The starting design was an 83-residue minibinder that laid its beta sheet against the sheet of its target, the bacterial small ribosomal subunit protein bS6. All structures and binding outcomes described here were computed predictions, not measurements.

Target sequence: MSLYEHVFIARQDLSNAQAEGLIEHFSTVLADNGGKVVDREYWGVKTMAYKINKNRKGHYAFLKSDAPSAAVQEMERLMRLHDDVMRVLTIKVDKHAEGPSIQMQKRDERERGDRGDRSDRGDRGDRGGFRR

Starting design: QDEDVLEISSDNAEIEGVEARRAPNSPRIVFEFPFRFRGRRYAALGMADEDDESVTDAEIYDIETDETVKNARVDFSIEDLRQ

Modelled complex:
Amino acid sequence: MSLYEHVFIARQDLSNAQAEGLIEHFSTVLADNGGKVVDREYWGVKTMAYKINKNRKGHYAFLKSDAPSAAVQEMERLMRLHDDVMRVLTIKVDKHAEGPSIQMQKRDERERGDRGDRSDRGDRGDRGGFRR
Amino acid sequence: QDEDVLEISSDNAEIEGVEARRAPNSPRIVFEFPFRFRGRRYAALGMADEDDESVTDAEIYDIETDETVKNARVDFSIEDLRQ
């Protein structure tokens, strides 16, 4: 039994409910293999750092687990095989930390700090069809 | 041991764009970034604590094939990723 933390990113086209259903599904997989998801967070749809298979955004999920390594390996295998899951990361940790800090929230707010003034956006009205 | 292990770091890879997200109930920061290594494009999804110096826990993907690079050892300086 060891402590792990996981991130997976699911396809943009899912509904929020479908993405949360994936979290439940993988939690059940871990439980069926002798582990336990002790905390889970659905982060919603976020813009990814790069496109993956024509998706610019994905559903992000963060899981904290307490499990044998074999249970984690099986959950990861199923995540990688799942048609809706684009990216998977698992790390082994010494301890799950608790409680967010205000500094972490401030980083999210400044993620799009330059909203509005992009260097190459000039003529976003390049929709060839219907612009006037 | 590592006949095919790719040793990837801030010193030999060109990092392109970084998204960094703090897990709300954890000191972990999730980093995601494409990078170029030996002329080929990859992407990292990794985690580190706020106070760490490097990201060493990451899954590496080959962007062209969309496959995981299984024999990669990484060490990306967080100072370089933040800027």

At the center, the binder's Val30, Leu45 and Met47 covered a hydrophobic patch that included the target's Val7, Trp43, Phe62 and Leu89. To one side, binder Glu32 and Pro34 met the target loop spanning Met48 to Tyr50. Salt bridges joined binder Arg28, Glu59 and Asp66 to target Glu5, Arg80 and Arg87, respectively. Each candidate was made from, and compared with, the best design so far, called the parent sequence.

The first candidate had serine in place of Gly46 and isoleucine in place of Glu59, and was predicted to be deleterious. Position 46 only grazed the target in either form. Ile59 reached target Leu89 but gave up the salt bridge to Arg80, suggesting that the new hydrophobic contact did not repay the lost charge pair.

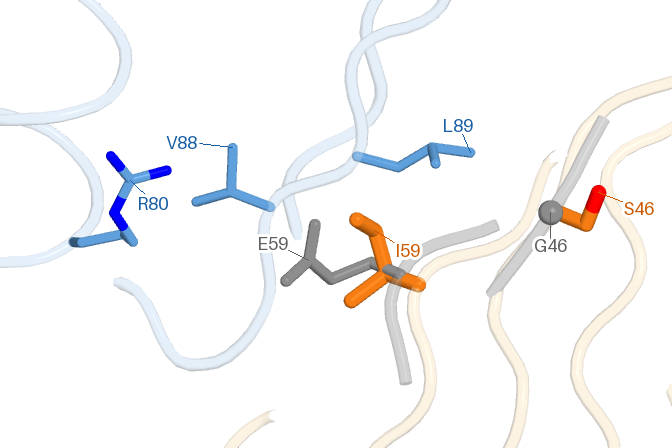
Isoleucine in place of Glu59 and serine in place of Gly46, with old side chains gray, new ones orange, and target Arg80, Val88 and Leu89 blue. The close-ups each come from a single predicted structure, whose polar contacts are dashed; a bond that most other predictions lack is treated as absent in the text.

Isoleucine in place of Ser26, with valine in place of Arg28, was expected to reduce affinity. Ile26 settled against the target's Phe62, Lys64 and Glu98. The short, uncharged valine, however, lost arginine's salt bridge to target Glu5 and its hydrogen bond to the Lys95 backbone, which probably outweighed that gain.

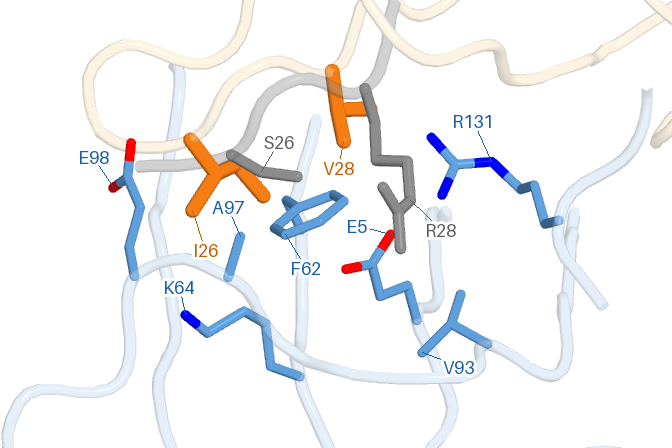
Isoleucine in place of Ser26 and valine in place of Arg28, near target Glu5, Phe62 and Lys64.

Methionine in place of Leu45 and tyrosine in place of Gly46 were together predicted to be deleterious. Met45 extended to target Val7 and Ile9, while Tyr46 added almost no contact. The binder shifted, and its Glu32 came away from target Met48 and Ala49, so the extra bulk may have disturbed the wider fit.

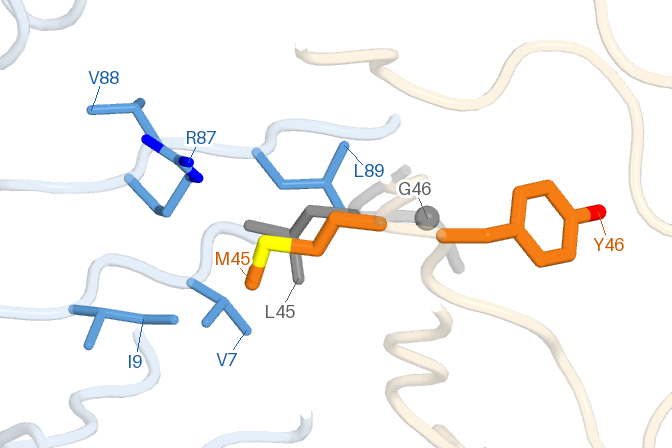
Methionine in place of Leu45 and tyrosine in place of Gly46, near target Val7, Ile9 and Leu89.

The next candidate carried tyrosine in place of Arg28 and glutamine in place of Leu45, and was expected to reduce affinity. Tyr28 lay against target Ile91 and Val93 but could not form the Glu5 salt bridge. Gln45 hydrogen-bonded to target Tyr50 and Arg87 while leaving the hydrophobic Leu89, and the binder moved. Either trade could have been costly.

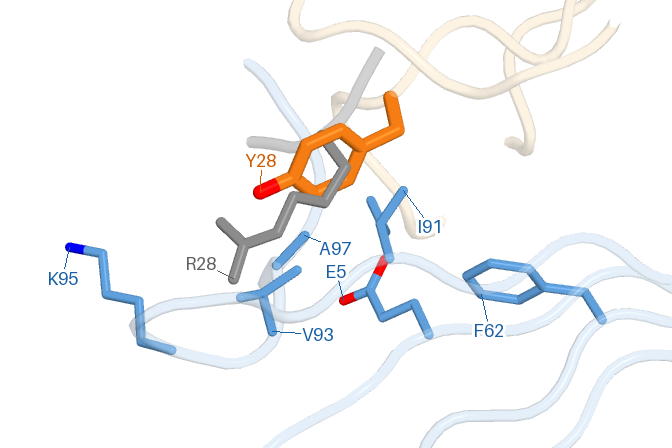
Tyrosine in place of Arg28, near target Glu5, Ile91 and Val93.

Lysine in place of Glu19, paired with arginine in place of Glu32, was predicted to be strongly deleterious. Lys19 spread along target Thr47 to Ala49. Arg32 kept a hydrogen bond to target Tyr60 and took over binder Arg21's bond to the target's Thr47 backbone, but left Met48 and Ala49. Both charge reversals fell near target Lys46, already close to binder Arg21 in this model, so crowded positive charge was a plausible cause.

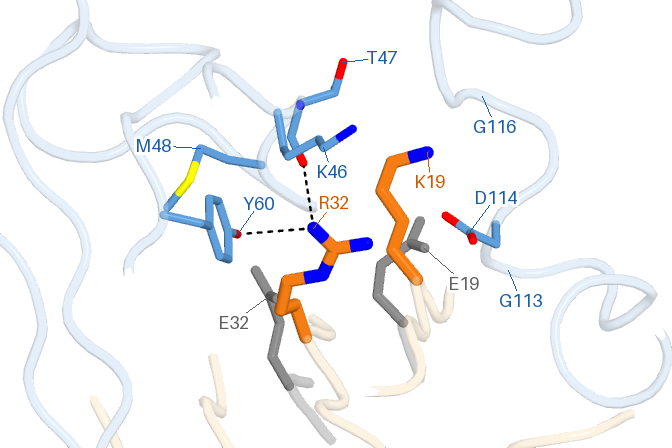
Arginine in place of Glu32 and lysine in place of Glu19, near target Lys46, Thr47 and Tyr60.

A candidate combining tyrosine in place of Val30, valine in place of Ile63 and threonine in place of Asp66 was expected to reduce affinity greatly. Tyr30 hydrogen-bonded to target Glu5 and reached Phe62 and Leu89, apparently displacing binder Met47 from both. Val63 fell short of target Tyr50, and Thr66 lost aspartate's bonds to target Asn53 and Arg87.

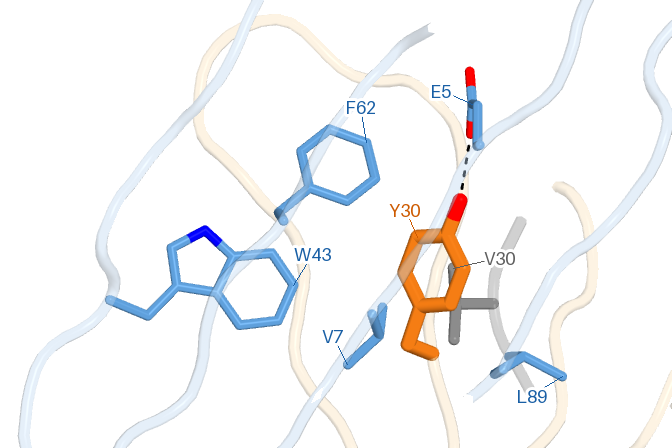
Tyrosine in place of Val30, near target Glu5, Trp43, Phe62 and Leu89.

Phenylalanine in place of Ser26 plus tyrosine in place of Asp66 was predicted to be deleterious. Phe26 made broad contact around target Phe62 and Lys64, but Tyr66 merely rested on target Asn53, without the former hydrogen bond or the salt bridge to Arg87. Aromatic surface seemed a poor substitute for those polar links.

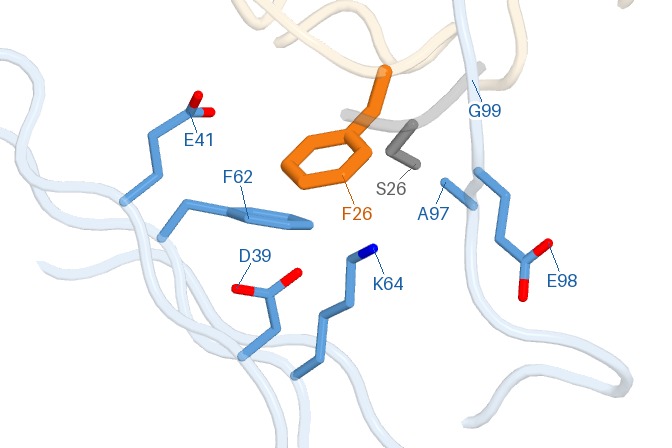
Phenylalanine in place of Ser26, near target Glu41, Phe62 and Lys64.

With phenylalanine in place of Arg21 and tryptophan in place of Glu32, affinity was expected to fall sharply. Phe21 kept arginine's neighbors but not its hydrogen bond to target Thr47. Trp32 touched more of the target, including Ile9 and Tyr50, while binder Pro34 and Val30 lost contact with target Tyr50 and Val7, respectively. The rigid rings may have crowded their neighbors.

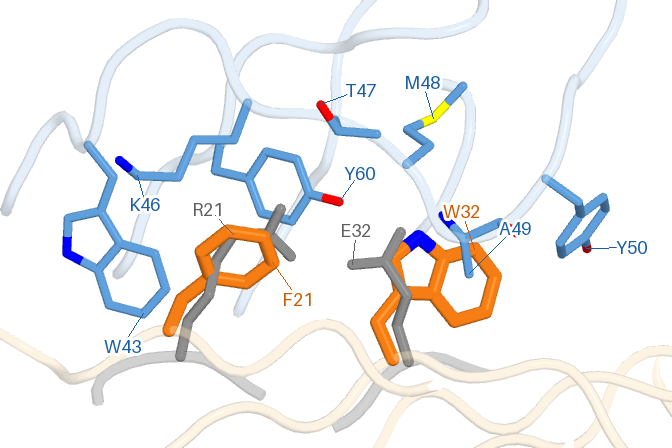
Tryptophan in place of Glu32 and phenylalanine in place of Arg21, near target Trp43, Tyr50 and Tyr60.

Tyrosine in place of Arg28, now with tryptophan in place of Tyr61, was predicted to be deleterious. Tyr28 again gave up the salt bridge to target Glu5. Trp61 stayed against target Arg87 but lost the hydrogen bond to the Val88 backbone, so each mutation removed a polar link that may have mattered.

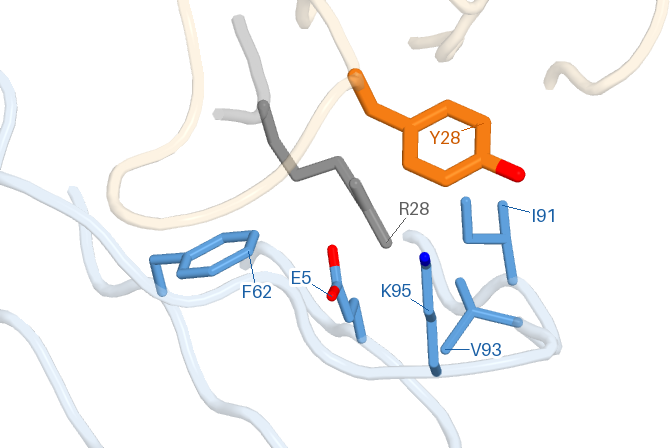
Tyrosine in place of Arg28, with target Glu5, Ile91, Val93 and Lys95.

Proline in place of Ala23 and alanine in place of Gly46 were expected to reduce affinity. Pro23 held on to target Trp43 but lost Phe62, and Ala46 hardly reached the target. These small changes explained little, though both mutations restrict the backbone and might have strained the binder.

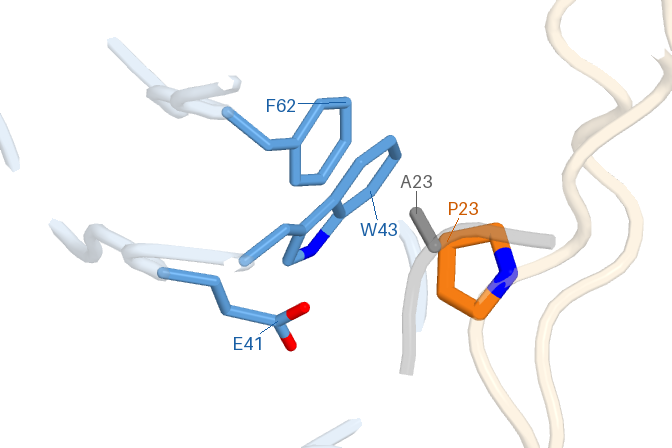
Proline in place of Ala23, near target Glu41, Trp43 and Phe62.

Another candidate put leucine in place of Tyr61 and glutamate in place of Arg82, and was predicted to be deleterious. Leu61 still touched target Arg87 but had no hydroxyl to offer the Val88 backbone, and binder Asp66 lost its salt bridge. Position 82 made no lasting contact either way, leaving the tyrosine's removal the likelier cause.

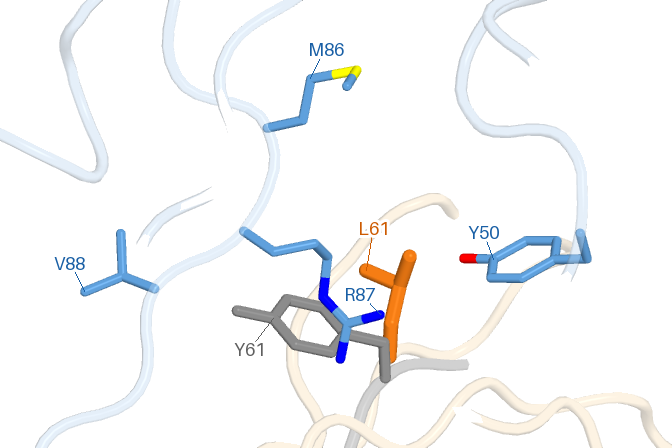
Leucine in place of Tyr61, near target Arg87 and Val88.

Methionine in place of Glu32, with asparagine in place of Asp66, was predicted to be beneficial. Met32 gave up the hydrogen bond to target Tyr60 and lay along Met48, Ala49 and Tyr50, a largely nonpolar loop that plausibly suited a flexible, uncharged side chain. Asn66 held target Arg87 through a hydrogen bond, which neither threonine nor tyrosine had done. This candidate became the parent sequence.

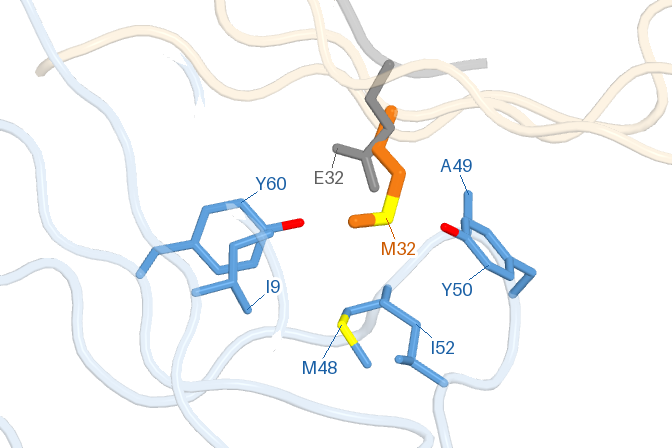
Methionine in place of Glu32, near target Met48, Ala49, Tyr50 and Tyr60.

Lysine in place of Arg28 and lysine in place of Asp57 were expected to enhance affinity. Unlike valine or tyrosine, Lys28 preserved the salt bridge to target Glu5, and it reached Ile91 while losing the bond to Lys95. Lys57 stayed on target Ile91 and added a hydrogen bond to the Lys92 backbone. Either mutation could have helped, and both were carried forward.

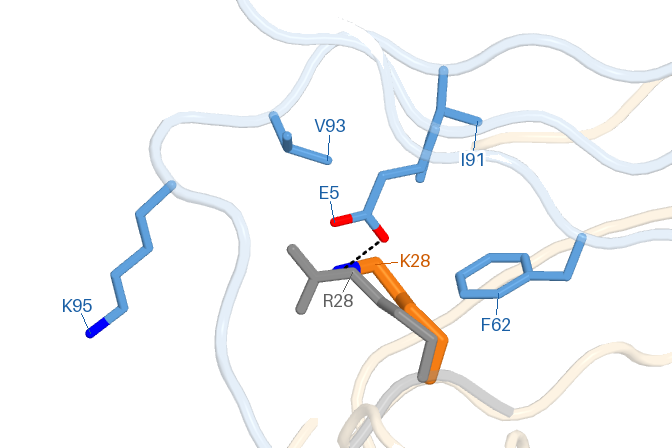
Lysine in place of Arg28, near target Glu5, Phe62 and Ile91.

The next candidate had isoleucine in place of Ala20, leucine in place of Arg21 and lysine in place of Pro24, and was predicted to be beneficial. Leu21 lost the hydrogen bond to target Thr47 but still nestled among Trp43, Lys46 and Tyr60, probably relieving repulsion from that lysine. Lys24 left target Trp43 and made a backbone hydrogen bond to Glu41, while Ile20 had no stable target contact. All three joined the parent sequence, their separate contributions unresolved.

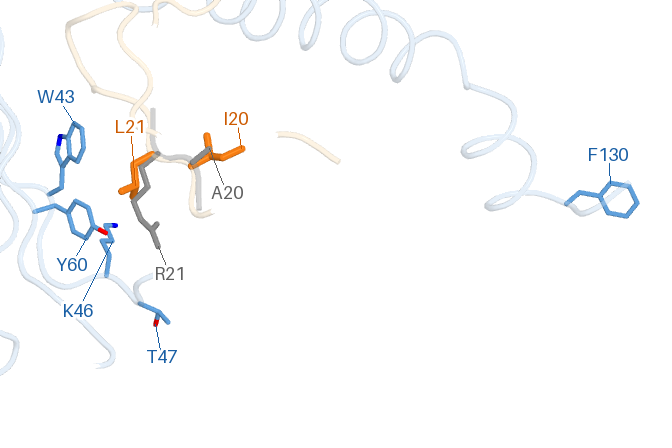
Leucine in place of Arg21 and isoleucine in place of Ala20, near target Trp43, Lys46 and Tyr60.

Phenylalanine in place of Pro27, tryptophan in place of Met47 and isoleucine in place of Ala58 were together predicted to be strongly deleterious. Phe27 and Trp47 added contacts with target Lys95 and Thr90, respectively, and Ile58 stayed off the interface. Binder Lys28, however, lost both target Phe62 and the Glu5 salt bridge, perhaps pushed aside by the larger rings.

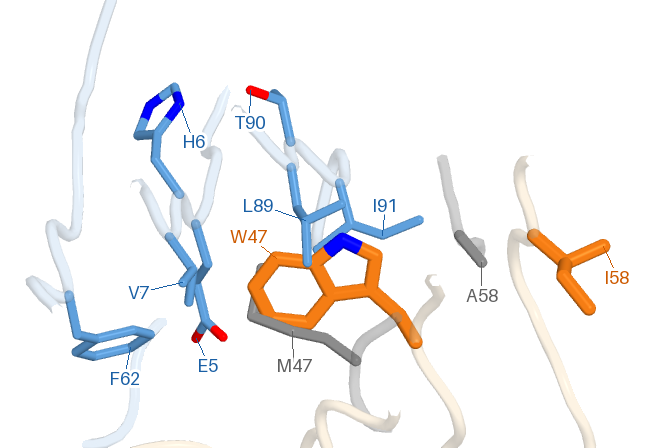
Tryptophan in place of Met47 and isoleucine in place of Ala58, near target Glu5, Phe62 and Leu89.

Glutamine in place of Glu19, arginine in place of Leu21 and glutamate in place of Arg22 were expected to reduce affinity greatly. In the parent sequence, Glu19 hydrogen-bonded to target Tyr60 and Leu21 sat beside target Lys46. The candidate could not be placed reliably, so its contacts offered no explanation. Renewed repulsion was possible, although earlier designs had docked with Arg21.

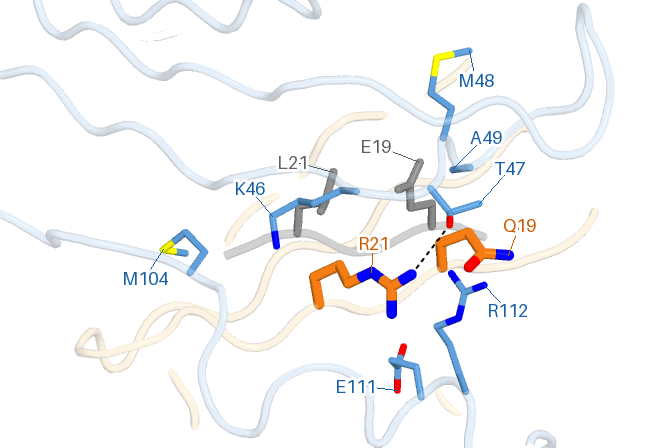
Glutamine in place of Glu19 and arginine in place of Leu21, with target Lys46, Thr47 and Ala49.

Glutamate in place of Lys57, with glycine in place of Ala72, was predicted to be neutral, and the parent sequence was kept. Glu57 leaned on target Ile91 just as lysine had, and position 72 lay off the interface. Lysine's bond to target Lys92 was already absent in the parent sequence, and the charge at binder position 57 appeared to matter little.

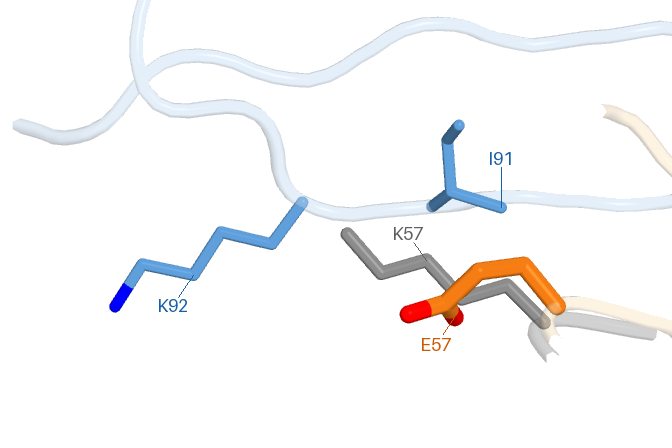
Glutamate in place of Lys57, near target Ile91 and Lys92.

Tyrosine in place of Gly17, leucine in place of Lys24 and tyrosine in place of Leu45 were predicted to be strongly deleterious. Leu45 had fitted among target Val7, Ile9 and Arg87 to Leu89, where a tyrosine may have been too large. No trustworthy binding arrangement emerged, however, so the other mutations, near target Ala49 and Glu41, could not be ruled out.

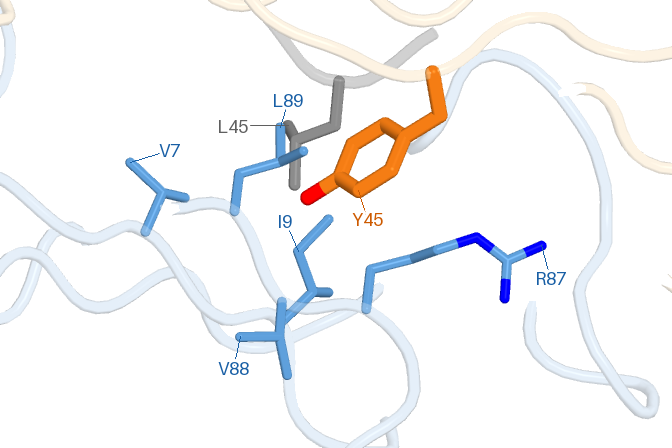
Tyrosine in place of Leu45, with target Val7, Ile9, Arg87 and Leu89.

The best design overall carried Ile20, Leu21, Lys24, Lys28, Met32, Lys57 and Asn66. Together these mutations were expected to enhance affinity greatly over the starting design, and the interface was modelled with confidence.

Final design: QDEDVLEISSDNAEIEGVEILRAKNSPKIVFMFPFRFRGRRYAALGMADEDDESVTKAEIYDIETNETVKNARVDFSIEDLRQ

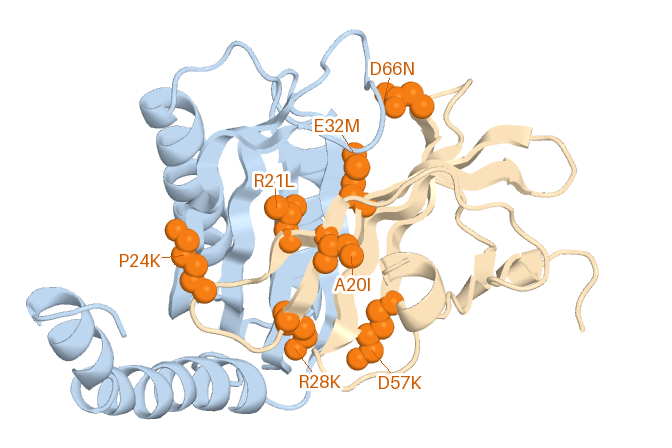
The final complex, with the target pale blue, the binder pale orange and side chains that differ from the start as orange spheres.

The predictions favored a binder with medium-sized nonpolar side chains across the target's sheet. Leu45 and Met47 covered the patch around target Val7 and Leu89, Leu21 and Val30 met target Trp43, and Met32 followed the target loop from Met48 to Tyr50. Around that core, they favored specific polar partners: a positive charge at binder position 28 for target Glu5, glutamate at 59 for target Arg80, tyrosine at 61 for the target's Val88 backbone, and a hydrogen-bond acceptor at 66 for target Arg87. Binder position 57 accepted either charge.

The predictions disfavored candidates that broke those polar links, gathered positive charge near target Lys46, replaced binder Gly46, or put large aromatic rings at binder positions 30, 32, 45 or 47. Since mutations always came in groups, these preferences remained inferences, but touching more of the target repeatedly failed to help when it cost an established interaction.